The target is the twitching motility protein PilT from Bacillota.

Target sequence: MIKIIYGAKGSGKTKKIIEMANDSIAKELGDIVFIADTSRYIHEIKYQIRFTNTKESNIKSEDGFIGFIQGMQEANYDIRLFFIDGLARMIGKSIAEMKSCFDRLIQISNKTEATFVLTISEDYEKLPDFIKQFIDKKD

Starting minibinder sequence: MRIVSTFEEGDVRVAIVQVKKGEYLMVVSYRDRETGFRDFLVYSFERERPITPGNVFTIYVEGREVYVYVN

The predicted pose of the binder on its target:
């Protein structure tokens, strides 16, 4: 499953994804990974969550991001939740340019049954159609 | 990208990932002996020659040397 937290800069997305991550500890049986492009807020994330900073690992491309996810899953099969903040900043592309990246992420999510929660710095009206499907979808 | 190799020794698991030609990640998972939680070390590196079976990489996990063999 892919879940989107959207909104313009300053709308509280980072606070919301951190709260969701910390709240998931009690409900999640598997491991939880938090992926960000900064360590600025690492102290707000509970110690049970594996925090990673992609700048420290030099992740700057869609292939790098997907390889990073798959590498983690190959090294730890117990990861059930990924929280991802700052994907567009990591890659240096707009979300609208990343359809293939999200298609690959869908395939990974379906194959591994992992859930991916991502922040996107756009108002709903500006979101690409392929992103809106994750928000409006009835499950 | 592709998974080039995986390696396991005790509680240490390693995935070597080719991001693109000449660019690699080594993702290391290990169980922290003090906390009991599984943690990660991630290394980004460049390499002109392809990684092939028989290559050996030395990494350090909690101060111990681990020799990662490519099969």
């Amino acid at each position: 499953m892919i879940k989107i937290i959207y909104g313009a800069k300053g709308s509280g997305k980072t606070k919301k994804i951190i709260e969701m991550a910390n709240d998931s500890i009690a409900k999640e049986l598997g491991d939880i990974v938090f992926i960000a492009d900064t360590s600025r807020y690492i102290h707000e994330i509970k110690y049970q969550i594996r925090f990673t900073n992609t700048k420290e690992s030099n992740i700057k491309s869609e292939d790098g991001f997907i390889g990073f996810i798959q590498g983690m899953q190959e090294a730890n099969y117990d990861i059930r939740l990924f929280f991802i903040d700052g994907l567009a900043r990591m890659i240096g592309k707009s979300i609208a340019e990343m359809k293939s990246c999200f298609d690959r992420l869908i395939q990974i999510s379906n194959k591994t049954e992992a859930t991916f929660v991502l922040t996107i710095s756009e108002d709903y009206e500006k979101l690409p159609d392929f992103i809106k499907q994750f928000i409006d979808k009835k499950d | 990208m592709r998974i080039v190799s995986t390696f396991e020794e005790g509680d240490v698991r390693v995935a070597i990932v080719q991001v693109k030609k000449g660019e690699y990640l080594m993702v290391v998972s290990y169980r922290d002996r003090e906390t009991g939680f599984r943690d990660f070390l991630v290394y980004s590196f460049e390499r002109e020659r392809p990684i092939t079976p028989g290559n050996v990489f030395t990494i350090y996990v909690e101060g111990r040397e681990v020799y990662v063999y490519v099969n």

All structures and binding outcomes here are computed predictions, and none has been measured.

## Variant 1: I3M+L25K

The starting design is the first reference, meaning the best design so far. Its I3 rests against target Q70 and E74, and its L25 against target I59 and F68. Applied to this binder, I3M+L25K is predicted to be highly detrimental to binding. No reliable bound arrangement emerges. Burying a charged lysine against hydrophobic residues is a plausible cause, though I3M may contribute.

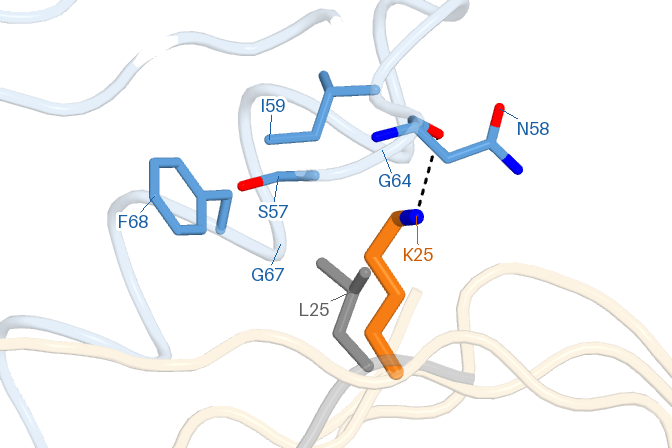
L25K is shown near target I59 and F68, with the old side chain gray, the new one orange and target residues blue. Dashes in these pictures mark polar contacts in a single prediction; the text goes by what most predictions agree on, which may be fewer bonds.

## Variant 2: F37L+N55D

Binder F37, on strand 4, lies against target Y47, Q48 and R50, while N55, on strand 5, makes no lasting contact. Once F37L+N55D is made, the predicted interaction is strengthened, and this becomes the reference. L37 keeps the same partners, and binder D39 now meets target R50. A smaller side chain may let the strand settle, but the added negative charge could also matter.

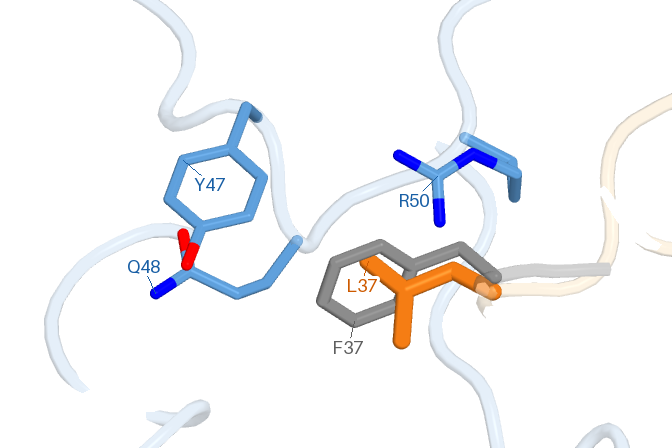
F37L is shown beside target Y47, Q48 and R50.

## Variant 3: M1Y+E8R

M1, in the binder's terminal loop, touches target G67 and Q70, while E8, on strand 1, has no regular partner. M1Y+E8R is expected to weaken binding greatly. Y1 adds target I66 and R104 and a hydrogen bond to Q70, while binder L37 loses target R50. These contacts do not explain so large a drop, and the charge reversal at position 8 may be involved.

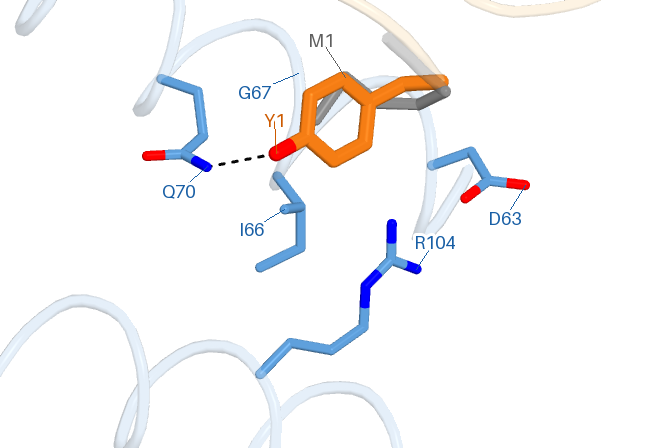
M1Y is shown with target I66, G67, Q70 and R104.

## Variant 4: L37P+D39N

On binder strand 4, L37 contacts target Y47, Q48 and R50, and D39 forms a salt bridge with R50. In the L37P+D39N variant, the modelled association is about as strong as in the reference, which is retained. P37 trades target Y47 for D31, and N39 hydrogen-bonds to R50. Binder R38 gains contact with target N76 and a backbone hydrogen bond to D31, perhaps offsetting the lost salt bridge.

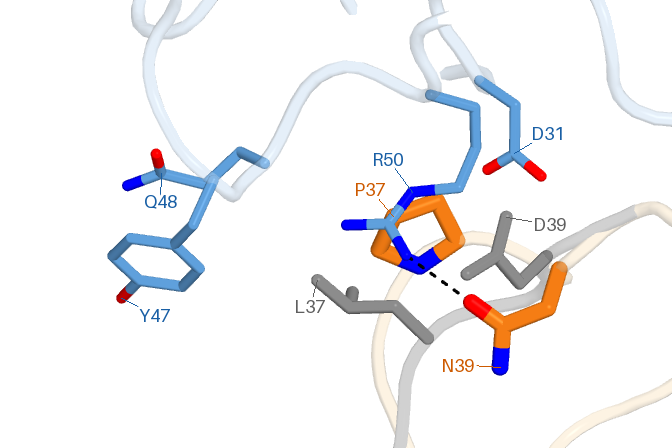
L37P+D39N is shown with target D31, Y47, Q48 and R50.

## Variant 5: D39H+F40M

Binder D39 pairs with target R50, and neighbouring F40 sits among target R50, M72, N76 and I79. In simulations of the complex, D39H+F40M is predicted to bind less favorably than the reference. H39 offers a hydrogen bond in place of the salt bridge, M40 reaches only M72, and binder L37 loses target Q48 and R50. A looser hold around R50 may be responsible.

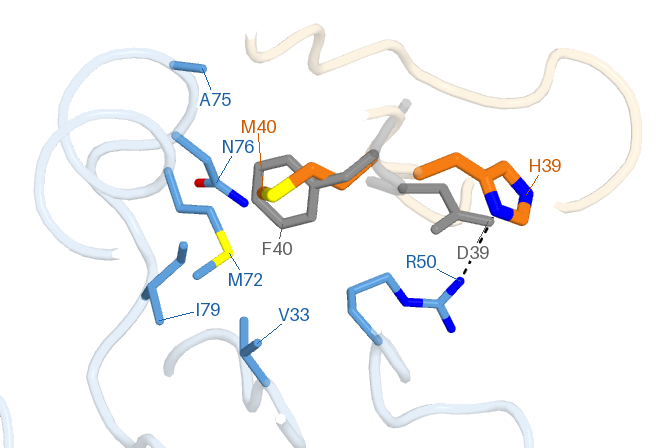
D39H+F40M is shown with target R50, M72, N76 and I79.

## Variant 6: V19M+L25A

V19, on binder strand 2, meets target D63 and G64, and L25, on strand 3, meets target I59 and F68. If V19M+L25A were made, binding would probably be severely compromised. The complex cannot be modelled with confidence. Alanine likely leaves a gap over the hydrophobic patch, while methionine may crowd the target helix.

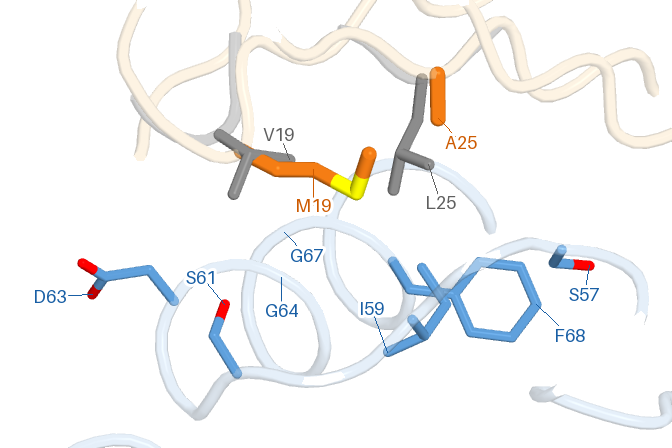
V19M+L25A is shown near target I59, D63, G64 and F68.

## Variant 7: I3Y+S29H

Binder I3 touches target E74, and S29, on strand 3, rests on target A75 and hydrogen-bonds to its backbone. Applied to the reference, I3Y+S29H is predicted to be detrimental to binding. H29 keeps that bond and adds target N76, but Y3 has no stable contact and binder M1 leaves target G67 and Q70. The larger side chains may displace the binder's N-terminal edge.

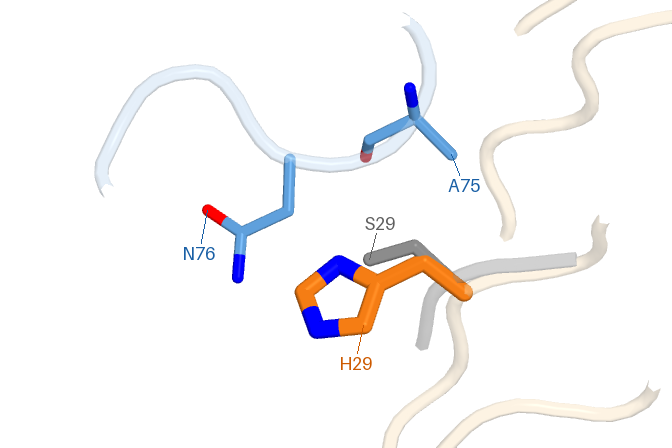
S29H is shown beside target A75 and N76.

## Variant 8: M1Q+F40L

Binder M1 lies on target G67 and Q70, and F40 contacts target R50, M72, N76 and I79. With M1Q+F40L in place, the computed interaction is strengthened, and both replacements enter the reference. Q1 touches target I66 and G67, L40 touches only M72, and binder L37 loses target Q48 and R50. The shrinking contacts do not explain the gain, though glutamine may suit a partly exposed terminus better than methionine.

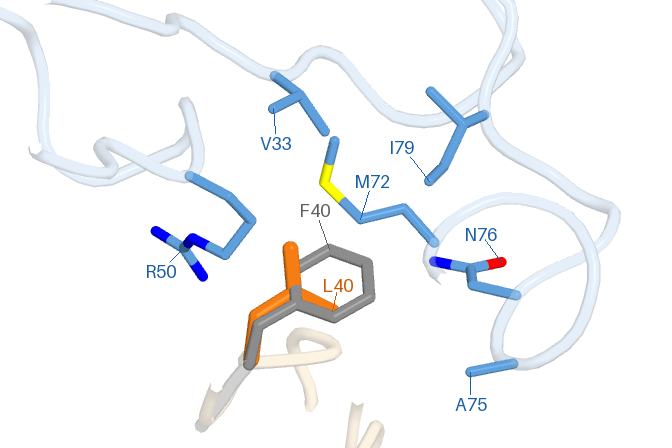
F40L is shown among target R50, M72, N76 and I79.

## Variant 9: Q1M+L37F

Both replacements restore starting residues, at binder Q1, which contacts target I66 and G67, and at L37, which contacts target Y47. Q1M+L37F is expected to weaken binding. M1 adds target Q70 and F37 adds Q48, but binder R38 loses its backbone hydrogen bond to target R50. The extra packing may be worth less than that bond.

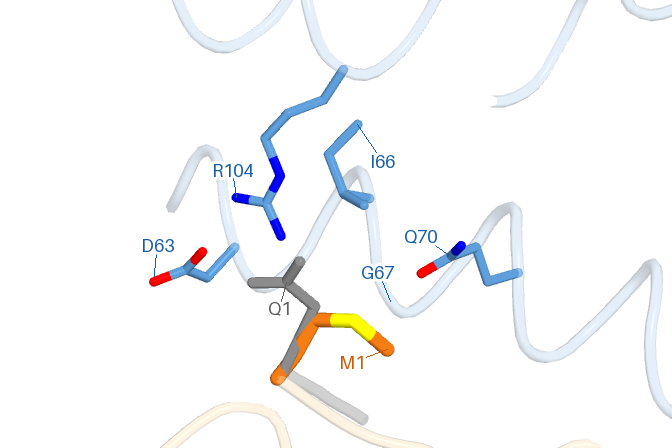
Q1M is shown with target I66, G67 and Q70.

## Variant 10: T6K+S29Y

T6, on binder strand 1, touches target E74, and S29 hydrogen-bonds to the backbone of target A75. In the T6K+S29Y variant, predicted binding is far weaker than in the reference. K6 gains a salt bridge with E74, and Y29 spreads across target M72, A75, N76 and I79 but gives up the backbone bond. Tyrosine may be too bulky for a site that serine fits closely.

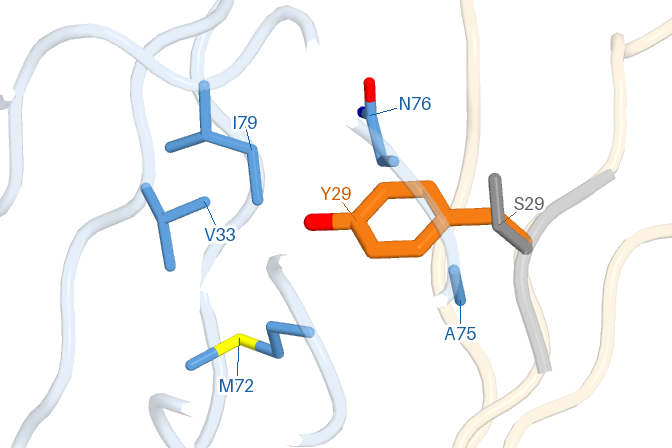
S29Y is shown among target M72, A75, N76 and I79.

## Variant 11: V19L+D39Q

Binder V19 sits against target D63 and G64, and D39 against target R50. In the modelled complex, V19L+D39Q is predicted to bind less favorably than the reference. L19 shifts to target G64 and G67, Q39 hydrogen-bonds to R50, and binder A15 loses target G71. Leucine may lift the sheet off the helix, and glutamine cannot complement the arginine's charge.

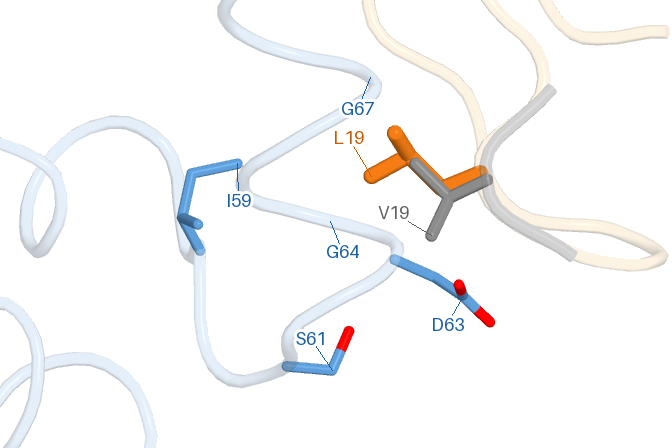
V19L is shown near target D63, G64 and G67.

## Variant 12: I3N+R13M

Binder I3 contacts target Q70 and E74, while R13, on strand 2, lies on target A75 and hydrogen-bonds to the backbone of E74 and A75. Making I3N+R13M would probably compromise binding badly. N3 has no steady partner, M13 keeps only the packing against A75, and binder T6 loses E74. Removing both nonpolar contact and hydrogen bonds likely loosens the grip on this helix end.

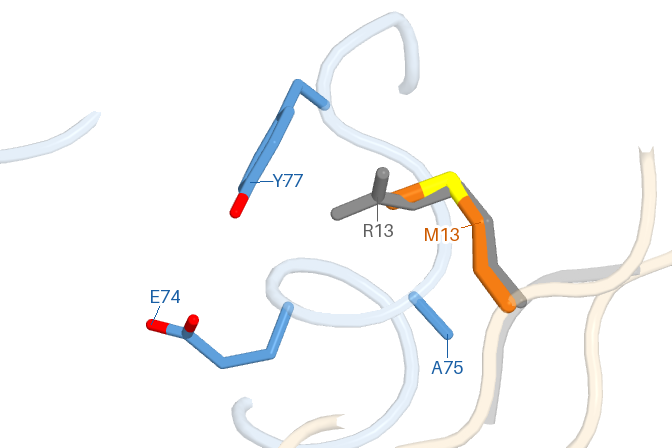
R13M is shown beside target E74, A75 and Y77.

## Variant 13: T6Y+L25F

Binder T6 meets target E74, and L25 covers target I59 and F68. In this binder, T6Y+L25F is predicted to be strongly detrimental to binding. Both rings keep the old partners and F25 adds target G67, but binder R38 loses its backbone bond to target R50. Phenylalanine may be too large here, shifting the sheet despite its suitable hydrophobicity.

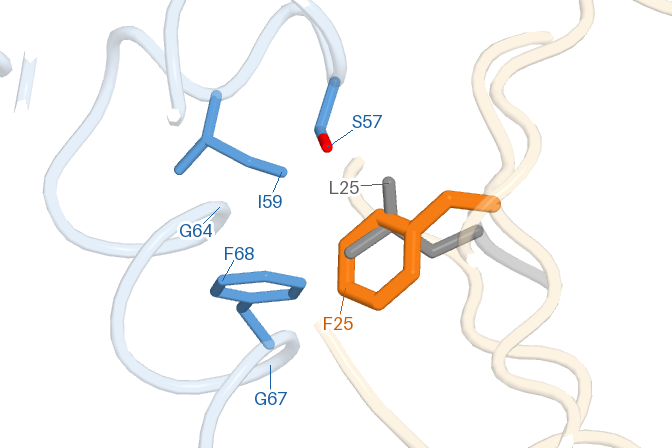
L25F is shown with target I59, G67 and F68.

## Variant 14: Q1M+E9K

Binder Q1 rests on target I66 and G67, while E9, on strand 1, makes no persistent contact. Once Q1M+E9K is made, the modelled interaction is undermined. M1 adds target Q70, and the backbone bond from binder R38 to target R50 disappears. The resemblance to variant 9 points toward methionine, although the charge reversal could contribute.

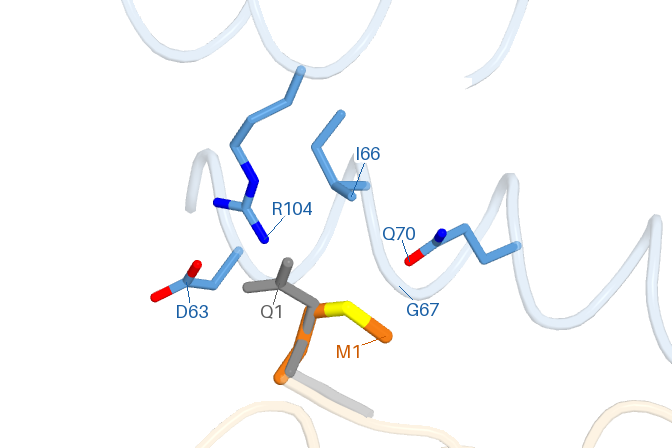
Q1M is shown near target I66, G67 and Q70.

## Variant 15: L25E+S44Q

Binder L25 lies against target I59 and F68, and S44, on strand 4, only grazes target S57 and N58. L25E+S44Q is expected to weaken binding sharply. There is no dependable structure from which to read contacts. As with lysine at position 25, the cost of burying a charge is a likely reason.

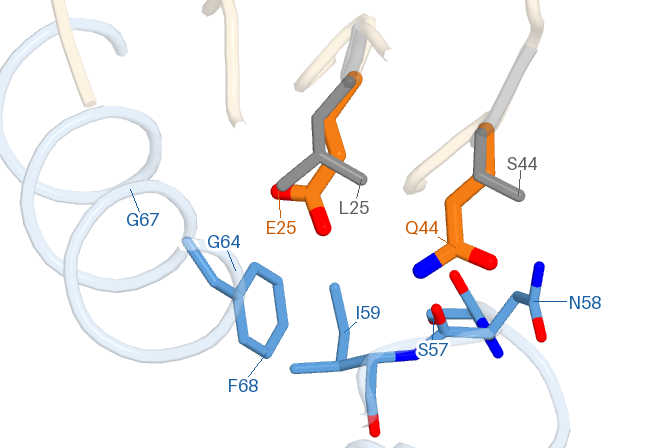
L25E+S44Q is laid onto the earlier design's pose, near target S57, N58, I59 and F68.

## Variant 16: Q1M+R38K

Binder Q1 touches target I66 and G67, and the backbone of R38 hydrogen-bonds to target R50. In the Q1M+R38K variant, computed binding is weaker than in the reference. K38 keeps that bond and adds a salt bridge with target D78, while M1 adds target Q70. The contacts offer no clear cause, but methionine is again the element shared with variants 9 and 14.

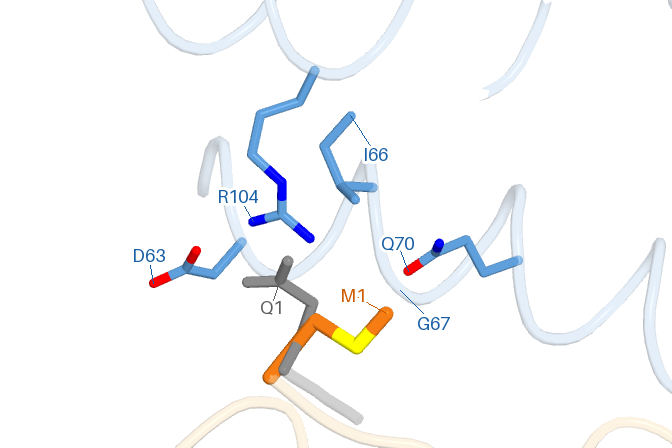
Q1M is shown alongside target I66, G67 and Q70.

## Variant 17: V4I+L40W

V4, on binder strand 1, has no consistent target contact, and L40 touches target M72. In simulations, V4I+L40W is predicted to bind far less favorably than the reference. I4 remains without a partner, while W40 extends to target R50, A75, N76 and I79 as well. Binder S29 loses its hydrogen bond to A75, suggesting that the large ring wedges the surfaces apart.

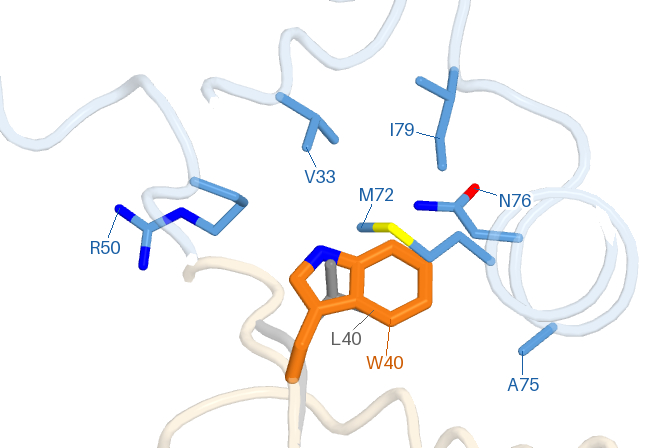
L40W is shown among target R50, M72, A75, N76 and I79.

## Variant 18: Q1Y+S44Y

Binder Q1 contacts target I66 and G67, and S44 scarcely reaches target S57 and N58. If Q1Y+S44Y were made, binding would probably be improved, so this becomes the reference. Y1 lies along target D63, I66, G67 and Q70, with a backbone hydrogen bond to D63 and another hydrogen bond to Q70. Y44 covers S57 and N58, and both it and binder E23 hydrogen-bond to N58.

Tyrosine plausibly suits these edges by combining a broad ring with a polar tip. Its presence at position 1 here also casts suspicion on E8R in variant 3, though the backgrounds differ.

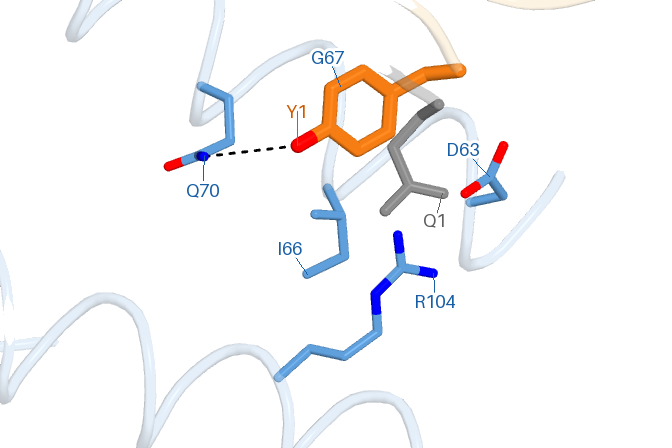
Q1Y is shown with target D63, I66, G67 and Q70.

## Variant 19: Y1M+Y44A

Binder Y1 spans target D63, I66, G67 and Q70, and Y44 covers target S57 and N58, each with hydrogen bonding. Applied to the reference, Y1M+Y44A is predicted to be detrimental to binding. M1 retains only G67 and Q70, and A44 only S57. The hydrogen bonds at both sites vanish, including that of binder E23, which suggests that at least one tyrosine helps secure the interface.

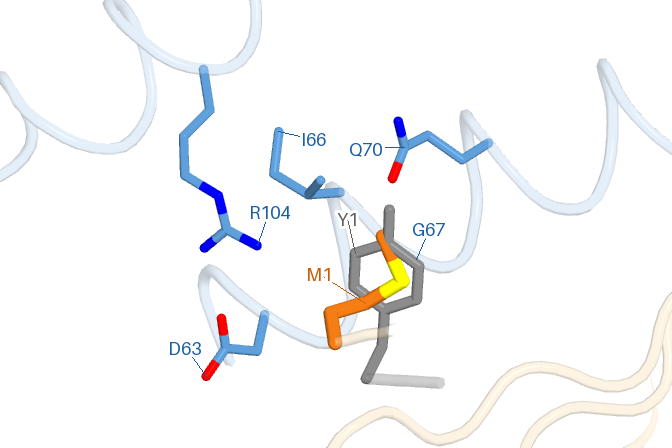
Y1M is shown with target D63, I66, G67 and Q70.

## The resulting design

The best design overall is variant 18, which carries M1Y+F37L+F40L+S44Y+N55D relative to the start and is predicted to bind far better. The replacements arrive in pairs, so their individual contributions remain uncertain.

Final sequence: YRIVSTFEEGDVRVAIVQVKKGEYLMVVSYRDRETGLRDLLVYYFERERPITPGDVFTIYVEGREVYVYVN

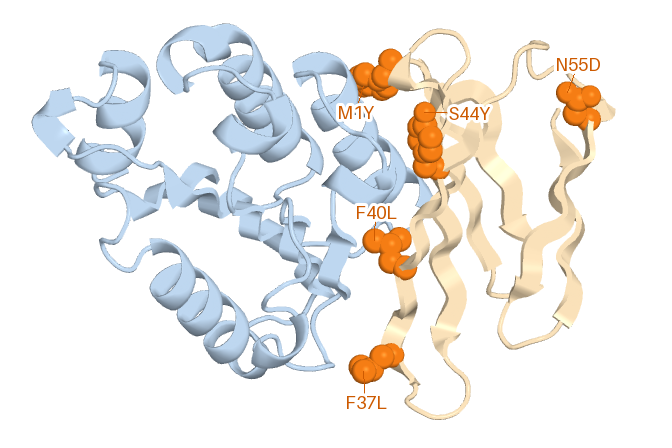
The whole final complex is shown with the target pale blue, the binder pale orange and the side chains that differ from the start as orange spheres.

## What this target wants from a binder

The predictions favor a sheet of compact side chains lying close against the target helix that carries G64, G67, F68, G71, M72 and A75. Binder A15, V17, V19, L25, V27 and V42 supply this surface. Leucine appears best at position 25, where every variant with a charged, smaller or aromatic residue fares far worse. Leucine is also favored at 37, by target Y47 and Q48, and at 40, by target M72, as is isoleucine at 3, by target E74.

Around this core, the models favor serine at binder 29 to hydrogen-bond to the backbone of target A75, arginine at 13 by the same helix end, and aspartate at 39 opposite target R50, although asparagine is tolerated alongside L37P. Larger side chains find room at the edges, where tyrosines at 1 and 44 together add packing and hydrogen bonds to target D63, Q70 and N58.

The predictions argue against bulky rings at binder 25 and 29, tryptophan at 40 and a return to methionine at 1. More tentatively, they disfavor turning E8 or E9 positive. Extra contacts alone are a poor guide, since several variants gain them while losing a backbone hydrogen bond at target A75 or R50 and are predicted to bind less well.